# Nanobody mutations at a helical site on a staphylococcal XRE family regulator

The site on this XRE family transcriptional regulator from Staphylococcus posed a mixed chemical problem. Its helices displayed leucine, isoleucine and aromatic side chains among asparagines, glutamates and a histidine. Covering nonpolar surface generally helps binding, whereas burying a polar group costs energy unless it finds a new partner.

Target sequence: MEYRNLENLKETLLEHAQELLKGLRNSEYTVQEISESSGIHQQQIYAYKDNRRNINNARFETLIKFENAYIYINNKQN

Starting nanobody: QVQLVESGGGLVQSGDSLRLSCTASGRNLNVLLMGWYRQAPGKRRELVADILLSGTIKYADSVKGRFTISRDNTKDTVYLQMNSLKPEDTAVYYCNAFTADDQRDYWGKGTQVTVSS

Modelled complex:
């Protein structure tokens, strides 16, 4: 089995999560919507939204969860 | 267990087009990323293109403008449209899938693409 270099994938997921948080700060959608589509607790999402927790330090598993919300939001807006 | 089946390779002339396809199958599929890698004789396997479930695409610089990746998420199938083929595109092309649930890469057995001048 050849292991993938996950750095490129993580970078893309991070960019998507940053875009998602920017839209959240601009009130384009709600914390509840992001929580339900990602499976991340609302308190943690508020922490990222309000910069109490740095998205650049998020674990890979958390970035995958944010990607689920990213897909949901993009499908909703299209 | 995820299984990948590629098709569409062959022998073509410089300037021709070719379309590859690859279908992922298995239990509990959550295929976050699908893509194509290639390996020419004596060279390392290199990324050609990949596409996220969200639709985000990445291309190797050497194929930008000539190759187009797409995916049908309802069938877990990825396609690579290869236009304006050059002899330097000659390689075995491998389908790749990354599954989010187990965070694991899966690989097809490869399909040969040969471009003669």
């Amino acid at each position: 089995m050849e292991y993938r270099n996950l750095e490129n994938l993580k970078e893309t997921l991070l960019e998507h999560a940053q875009e998602l948080l920017k839209g959240l700060r601009n009130s384009e959608y709600t914390v509840q919507e992001i929580s339900e589509s990602s499976g991340i607790h609302q308190q943690q999402i508020y922490a990222y939204k309000d910069n109490r927790r740095n998205i650049n330090n998020a674990r890979f598993e958390t970035l995958i969860k944010f990607e689920n919300a990213y897909i949901y939001i993009n499908n909703k807006q299209n | 267990q995820v299984q990948l089946v590629e098709s569409g390779g062959g022998l073509v002339q410089s300037g021709d087009s070719l379309r590859l396809s690859c279908t992922a199958s298995g239990r509990n599929l959550n295929v976050l990323l699908m893509g194509w890698y290639r390996q020419a004789p004596g060279k390392r396997r290199e990324l050609v293109a990949d596409i996220l479930l969200s639709g985000t695409i990445k291309y190797a610089d050497s194929v930008k403008g000539r190759f187009t990746i797409s995916r049908d998420n309802t069938k877990d199938t990825v396609y690579l449209q290869m236009n304006s083929l050059k002899p330097e595109d000659t390689a075995v092309y491998y389908c790749n899938a990354f599954t989010a649930d187990d965070q694991r890469d899966y690989w097809g057995k490869g399909t040969q693409v040969t471009v003669s001048s």

All structures and binding effects described here were computed, and none was measured. Each variant was built on, and compared with, the current lead, initially the starting nanobody. Numbering is sequential along each chain, with no antibody scheme, and residues belong to the binder unless marked as the target's.

## K to R at position 58, Q to M at position 103, D to Q at position 105

In CDR2, K58 grazed target N8. In CDR3, Q103 rested on target I64, and D105 skimmed target E2, Y3 and R4. Predicted affinity was higher with the three mutations, and the variant became the current lead.

R58 packed against target N8, M103 spanned target F60, E61 and I64, and Q105 hydrogen-bonded to target N5. F98 also reached target I64. Methionine probably suited the nonpolar patch, although no mutation could be credited separately.

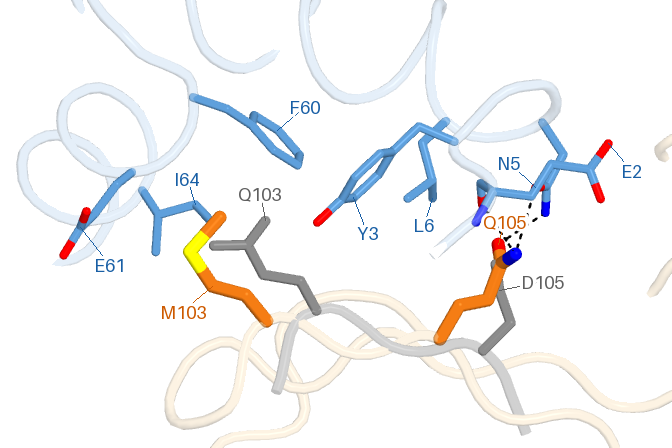
Q to M at position 103 and D to Q at position 105 near target N5, F60 and I64, with old side chains gray, new ones orange and target residues blue. Each close-up shows one of several predicted models, with close polar atoms joined by dashes; some don't hold up in repeat predictions, and the text doesn't count them.

## R to K at position 104

R104 in CDR3 had no stable target contact. Predicted binding was essentially unchanged by lysine, and the current lead was kept. K104 made no stable contact either, consistent with a harmless exchange of positive side chains.

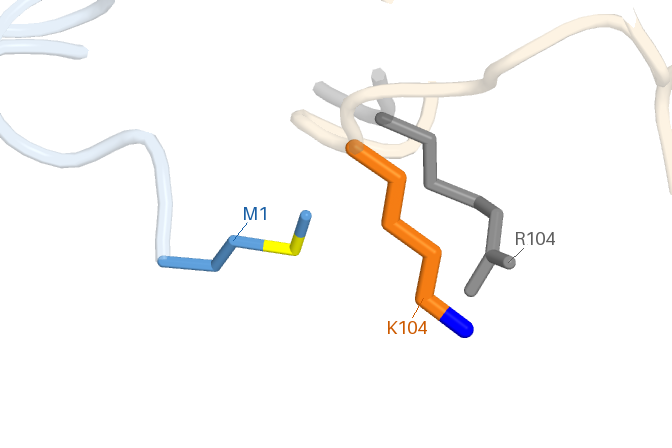
R to K at position 104, with target M1.

## L to K at position 53, S to A at position 54

In CDR2, L53 lay against target I71, while S54 hydrogen-bonded to target E67 and touched target Y70. The pair was computed to be favorable and was carried forward.

K53 still met target I71, presumably through its hydrocarbon stem, and A54 kept target Y70 but lost the hydrogen bond. These contacts did not explain the gain.

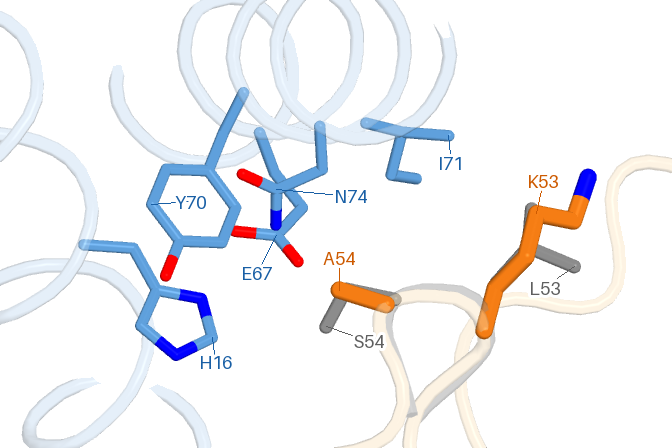
L to K at position 53 and S to A at position 54, near target E67, Y70 and I71.

## D to P at position 50, T to S at position 56

In CDR2, D50 lacked a lasting target contact, whereas T56 touched target T12 and hydrogen-bonded to target H16. The variant was predicted to bind much worse and was discarded. It could not be placed reliably on the target. Proline may have distorted the strand, and serine lacked threonine's methyl group.

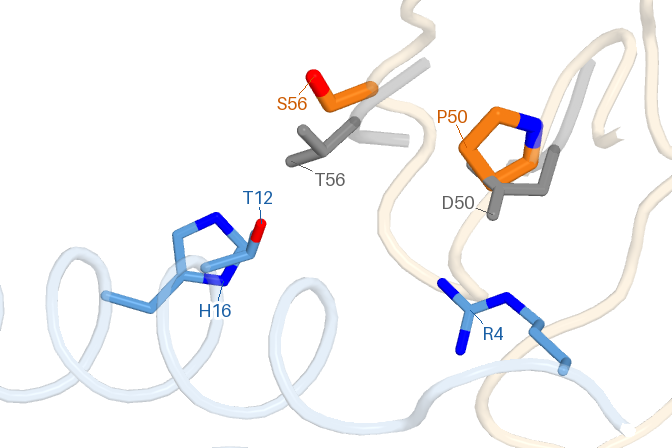
D to P at position 50 and T to S at position 56, overlaid on the earlier pose with target R4, T12 and H16.

## M to L at position 103

M103 covered target F60, E61 and I64. With leucine the modelled interface deteriorated, so methionine stayed. L103 retained target E61 and I64 but lost target F60, suggesting that reaching the ring required the longer, unbranched side chain.

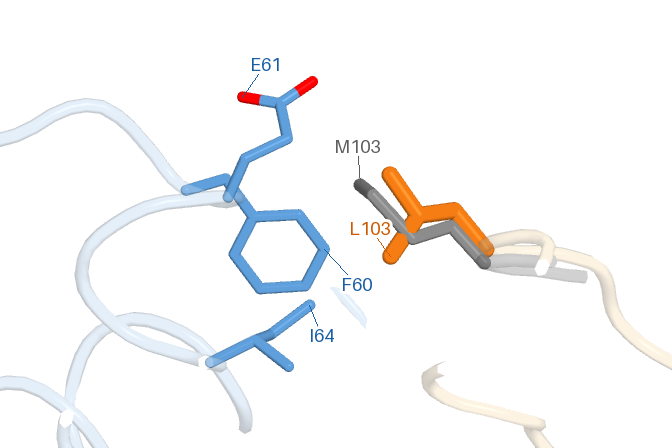
M to L at position 103, beside target F60, E61 and I64.

## D to F at position 50, T to S at position 56

D50 had no steady target partner, and T56 engaged target T12 and H16. Predicted affinity was far lower, and the variant was dropped. No dependable binding geometry emerged. Both variants containing S56 also altered position 50, so the two effects could not be separated.

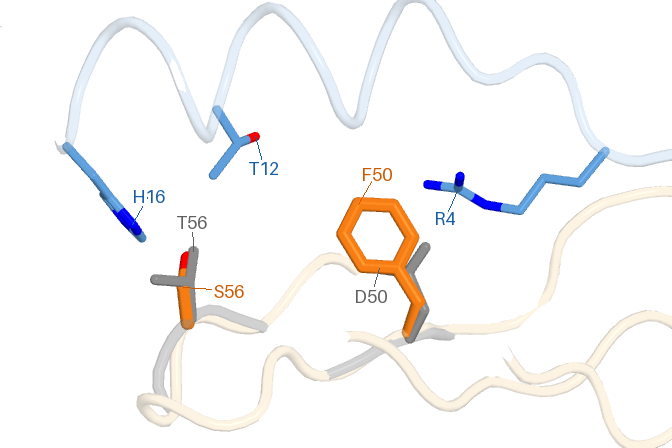
D to F at position 50 and T to S at position 56, overlaid on the earlier pose with target R4, T12 and H16.

## D to R at position 50, R to Y at position 58, F to P at position 98

D50 made no persistent contact, R58 touched target N8, and F98 in CDR3 sat among target L6, L9, F60 and I64. The combination was computed to be strongly unfavorable and was set aside. Its placement was uncertain. Losing the aromatic ring from this hydrophobic cluster was one plausible cause among several.

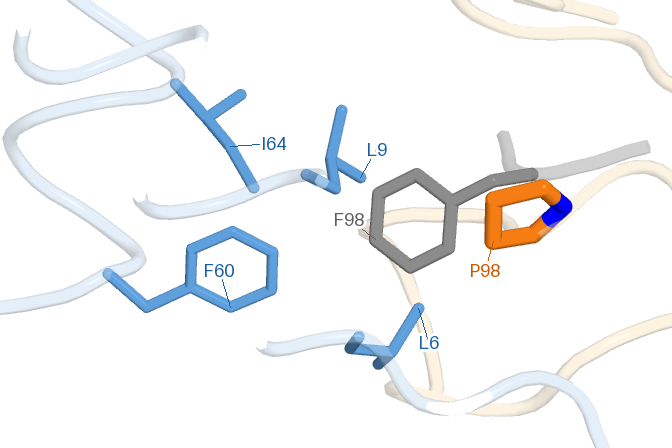
F to P at position 98, overlaid on the earlier pose with target L6, L9, F60 and I64.

## L to S at position 29, L to V at position 52

L29 in CDR1 had no consistent target contact, while L52 in CDR2 pressed on target L9 and T12. Expected to be a stronger binder, this variant became the current lead.

S29 remained unengaged and V52 only brushed target L9, T12 and H16, but target N5 gained packing from framework Y37 and a hydrogen bond from N96. The smaller valine may have let the binder settle differently, though either mutation could have contributed.

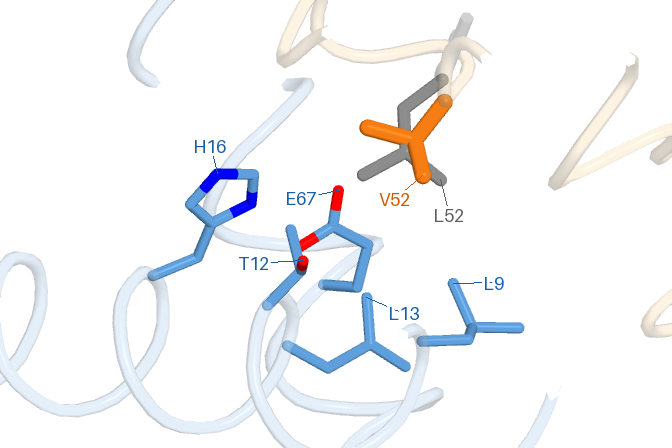
L to V at position 52, near target L9, T12 and H16.

## L to F at position 32, R to N at position 58

L32 in CDR1 touched target L13, and R58 both packed against and hydrogen-bonded to target N8. The modelled interface deteriorated sharply, and neither mutation was kept. The new contacts could not be assigned. Phenylalanine may have crowded the site, or asparagine may have lacked reach.

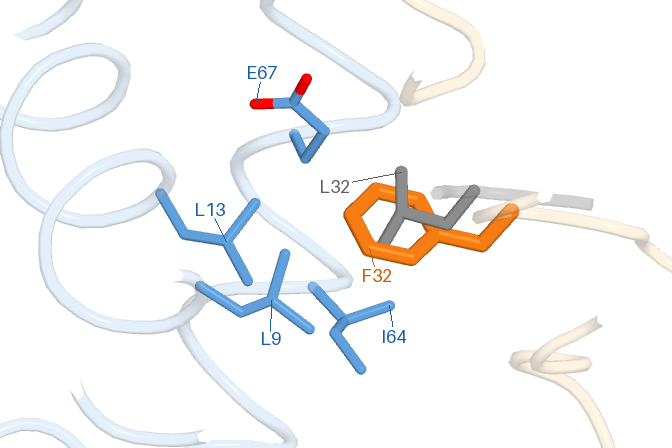
L to F at position 32, near target L9, L13 and I64.

## L to Y at position 32, T to E at position 56, F to Y at position 98

L32 met target L13, T56 engaged target T12 and H16, and F98 contacted target L6, L9 and F60. The variant was expected to be a much weaker binder and was rejected. No reliable complex was obtained. Burying new hydroxyls or a charge could have been costly, but the cause remained unresolved.

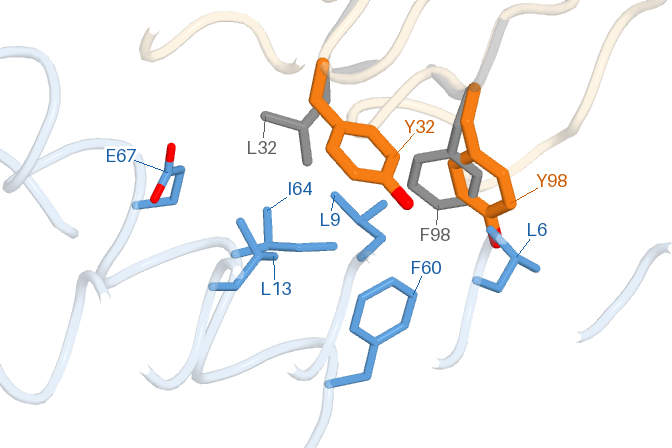
L to Y at position 32 and F to Y at position 98, overlaid on the earlier pose with target L6, L9, L13 and F60.

## L to F at position 32, N to L at position 96

L32 leaned on target L13, and N96 in CDR3 hydrogen-bonded to target N5. Predicted affinity was much lower, leaving the current lead in place. The binding geometry was unclear. Leucine's side chain could not supply that hydrogen bond, and the ring at position 32 was again a suspect.

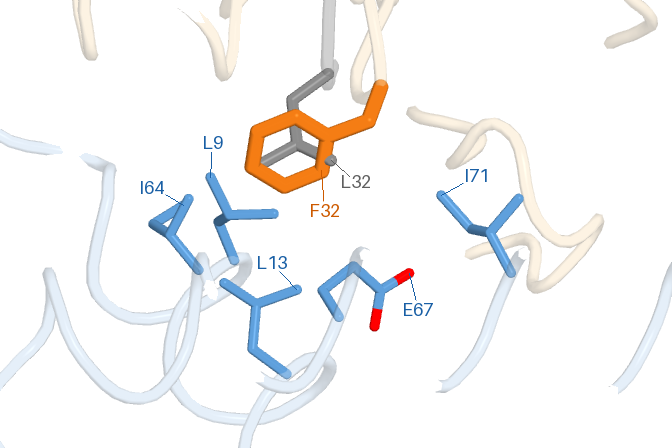
L to F at position 32, near target L9, L13, I64 and I71.

## A to S at position 54, A to S at position 100

A54 rested on target Y70, and A100 in CDR3 scarcely reached target I64. The double serine variant was predicted to bind better and became the current lead.

S54 recovered its hydrogen bond to target E67 and touched target Y70 and I71, while S100 packed against target I64. V52 closed onto target L9, although Y37 lost target N5. The restored bond plausibly helped, which cautioned against crediting alanine for the earlier gain at positions 53 and 54.

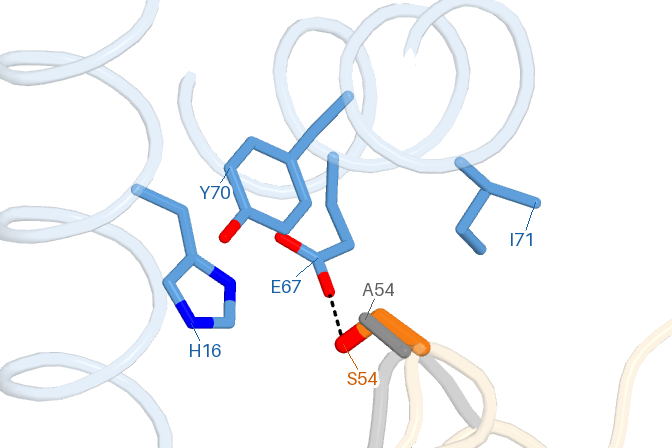
A to S at position 54, beside target E67, Y70 and I71.

## Q to Y at position 105

Q105 hydrogen-bonded to target N5 and the backbone of target E2, and touched target L6. Tyrosine was computed to be highly unfavorable and was not retained.

Y105 lay against target E2, N5 and L6 but made neither hydrogen bond, and M103 lost target E61. Broader packing apparently could not replace the amide's polar interactions.

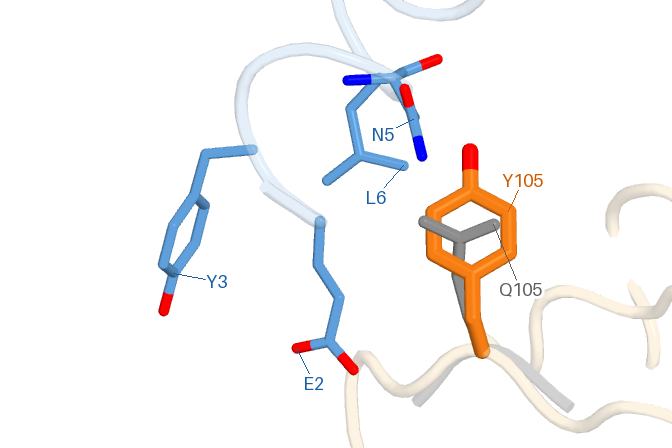
Q to Y at position 105, beside target E2, N5 and L6.

## T to Q at position 56

T56 touched target T12 and hydrogen-bonded to target H16. Predicted affinity was lower with glutamine, so threonine remained. Q56 preserved both interactions and added packing on target H16, leaving the loss unexplained by contacts. Ordering a more flexible side chain may have carried a cost.

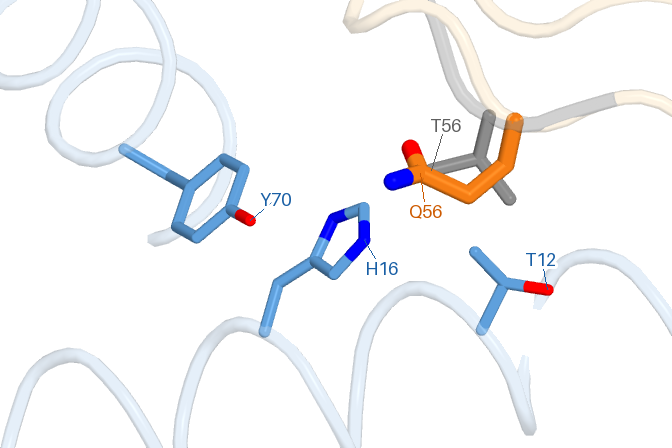
T to Q at position 56, near target T12, H16 and Y70.

## L to A at position 32, R to Y at position 58

L32 now lay on target L9, while R58 packed against and hydrogen-bonded to target N8. Predicted to bind far worse, the variant was abandoned. Its orientation on the target was uncertain. Alanine may have left a gap, or the rigid tyrosine may have fitted poorly beside target N8.

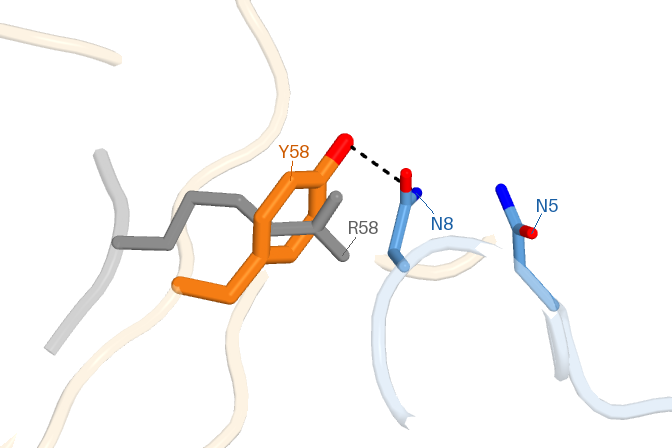
R to Y at position 58, near target N5 and N8.

## Q to K at position 105

Q105 bridged target N5 and the target E2 backbone through hydrogen bonds while touching target L6. The lysine variant was expected to be a weaker binder, and glutamine stayed. K105 kept only target L6. As with tyrosine, both bonds disappeared, suggesting a preference for an amide that can both donate and accept.

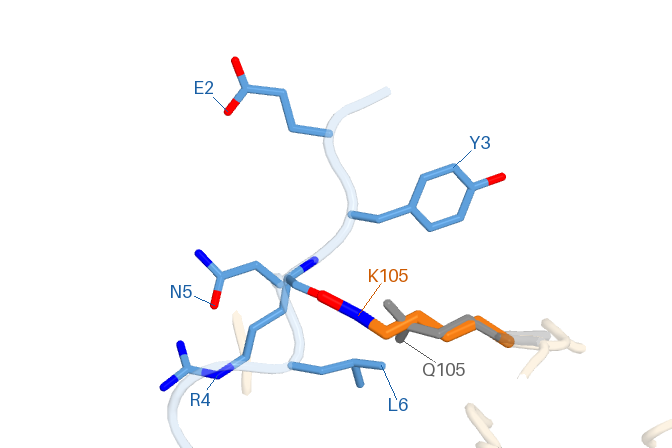
Q to K at position 105, beside target E2, N5 and L6.

## T to N at position 99

T99 in CDR3 had no sustained target contact. Asparagine was computed to be favorable and was adopted. N99 also lacked a target partner, so contacts offered no explanation, though an effect on loop shape was possible.

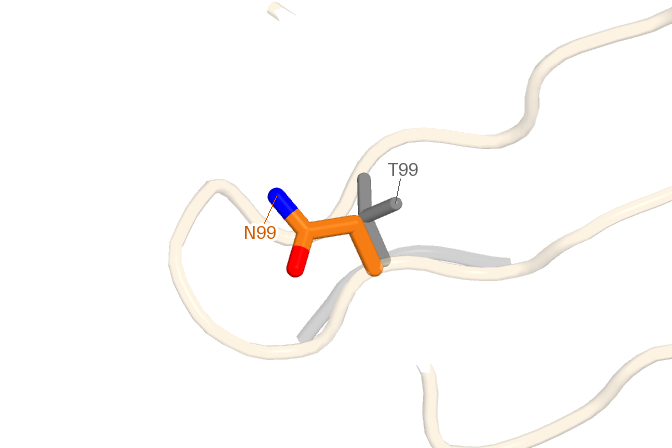
T to N at position 99, with no target residue close enough to draw.

## L to D at position 32, V to P at position 52

L32 contacted target L9 and I64, and V52 also met target L9. The modelled interface deteriorated severely, and the variant was not kept. No trustworthy pose was found. A carboxylate facing nonpolar surface, a proline constraining CDR2, or both could have been responsible.

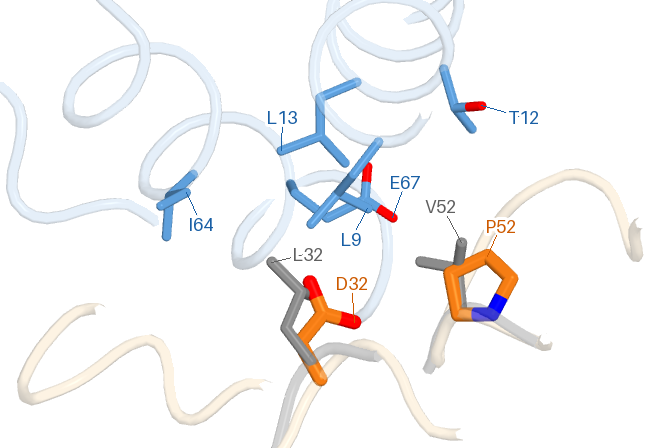
L to D at position 32 and V to P at position 52, overlaid on the earlier pose with target L9, L13 and I64.

## Final design and site preferences

The best design overall was the variant that introduced N99. It also carried S29, V52, K53, R58, S100, M103 and Q105, and was predicted to bind far better than the starting nanobody, through a confidently modelled interface.

Final sequence: QVQLVESGGGLVQSGDSLRLSCTASGRNSNVLLMGWYRQAPGKRRELVADIVKSGTIRYADSVKGRFTISRDNTKDTVYLQMNSLKPEDTAVYYCNAFNSDDMRQYWGKGTQVTVSS

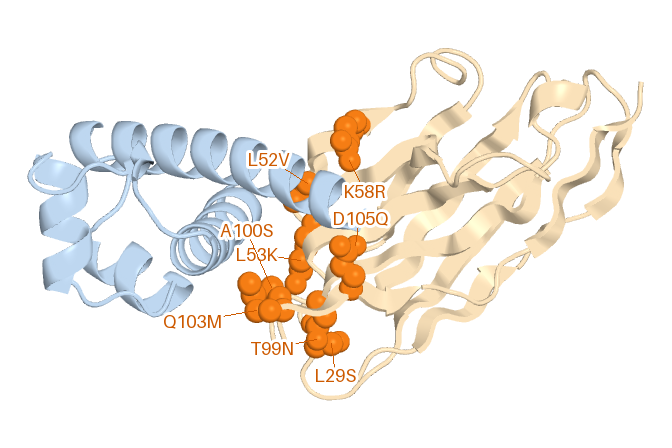
The final complex, with the target pale blue, the binder pale orange and side chains that differ from the start as orange spheres.

The predictions favored a nonpolar center, with L32, L33, V52 and F98 around target L9, F98 extending to target L6 and F60, and a long, flexible M103 across target F60 and I64.

Around this center they favored polar partners: amides at positions 96 and 105 for target N5, small hydroxyl residues at 54 and 56 for target E67 and H16 respectively, and R58 against target N8. N30 hydrogen-bonded to target N68, while K53 and S100 covered target I71 and I64 respectively. Single mutations supported only the preferences for T56, N99, M103 and Q105; the rest were inferred from contacts or combined mutations.

The predictions argued against leucine at position 103, glutamine at 56, and surrendering the hydrogen bonds at 105 for bulk or charge. Every variant that changed L32, D50 or F98 had much lower predicted affinity, although each carried other mutations too. Keeping all three was therefore the favored course, even though D50 had no steady target contact.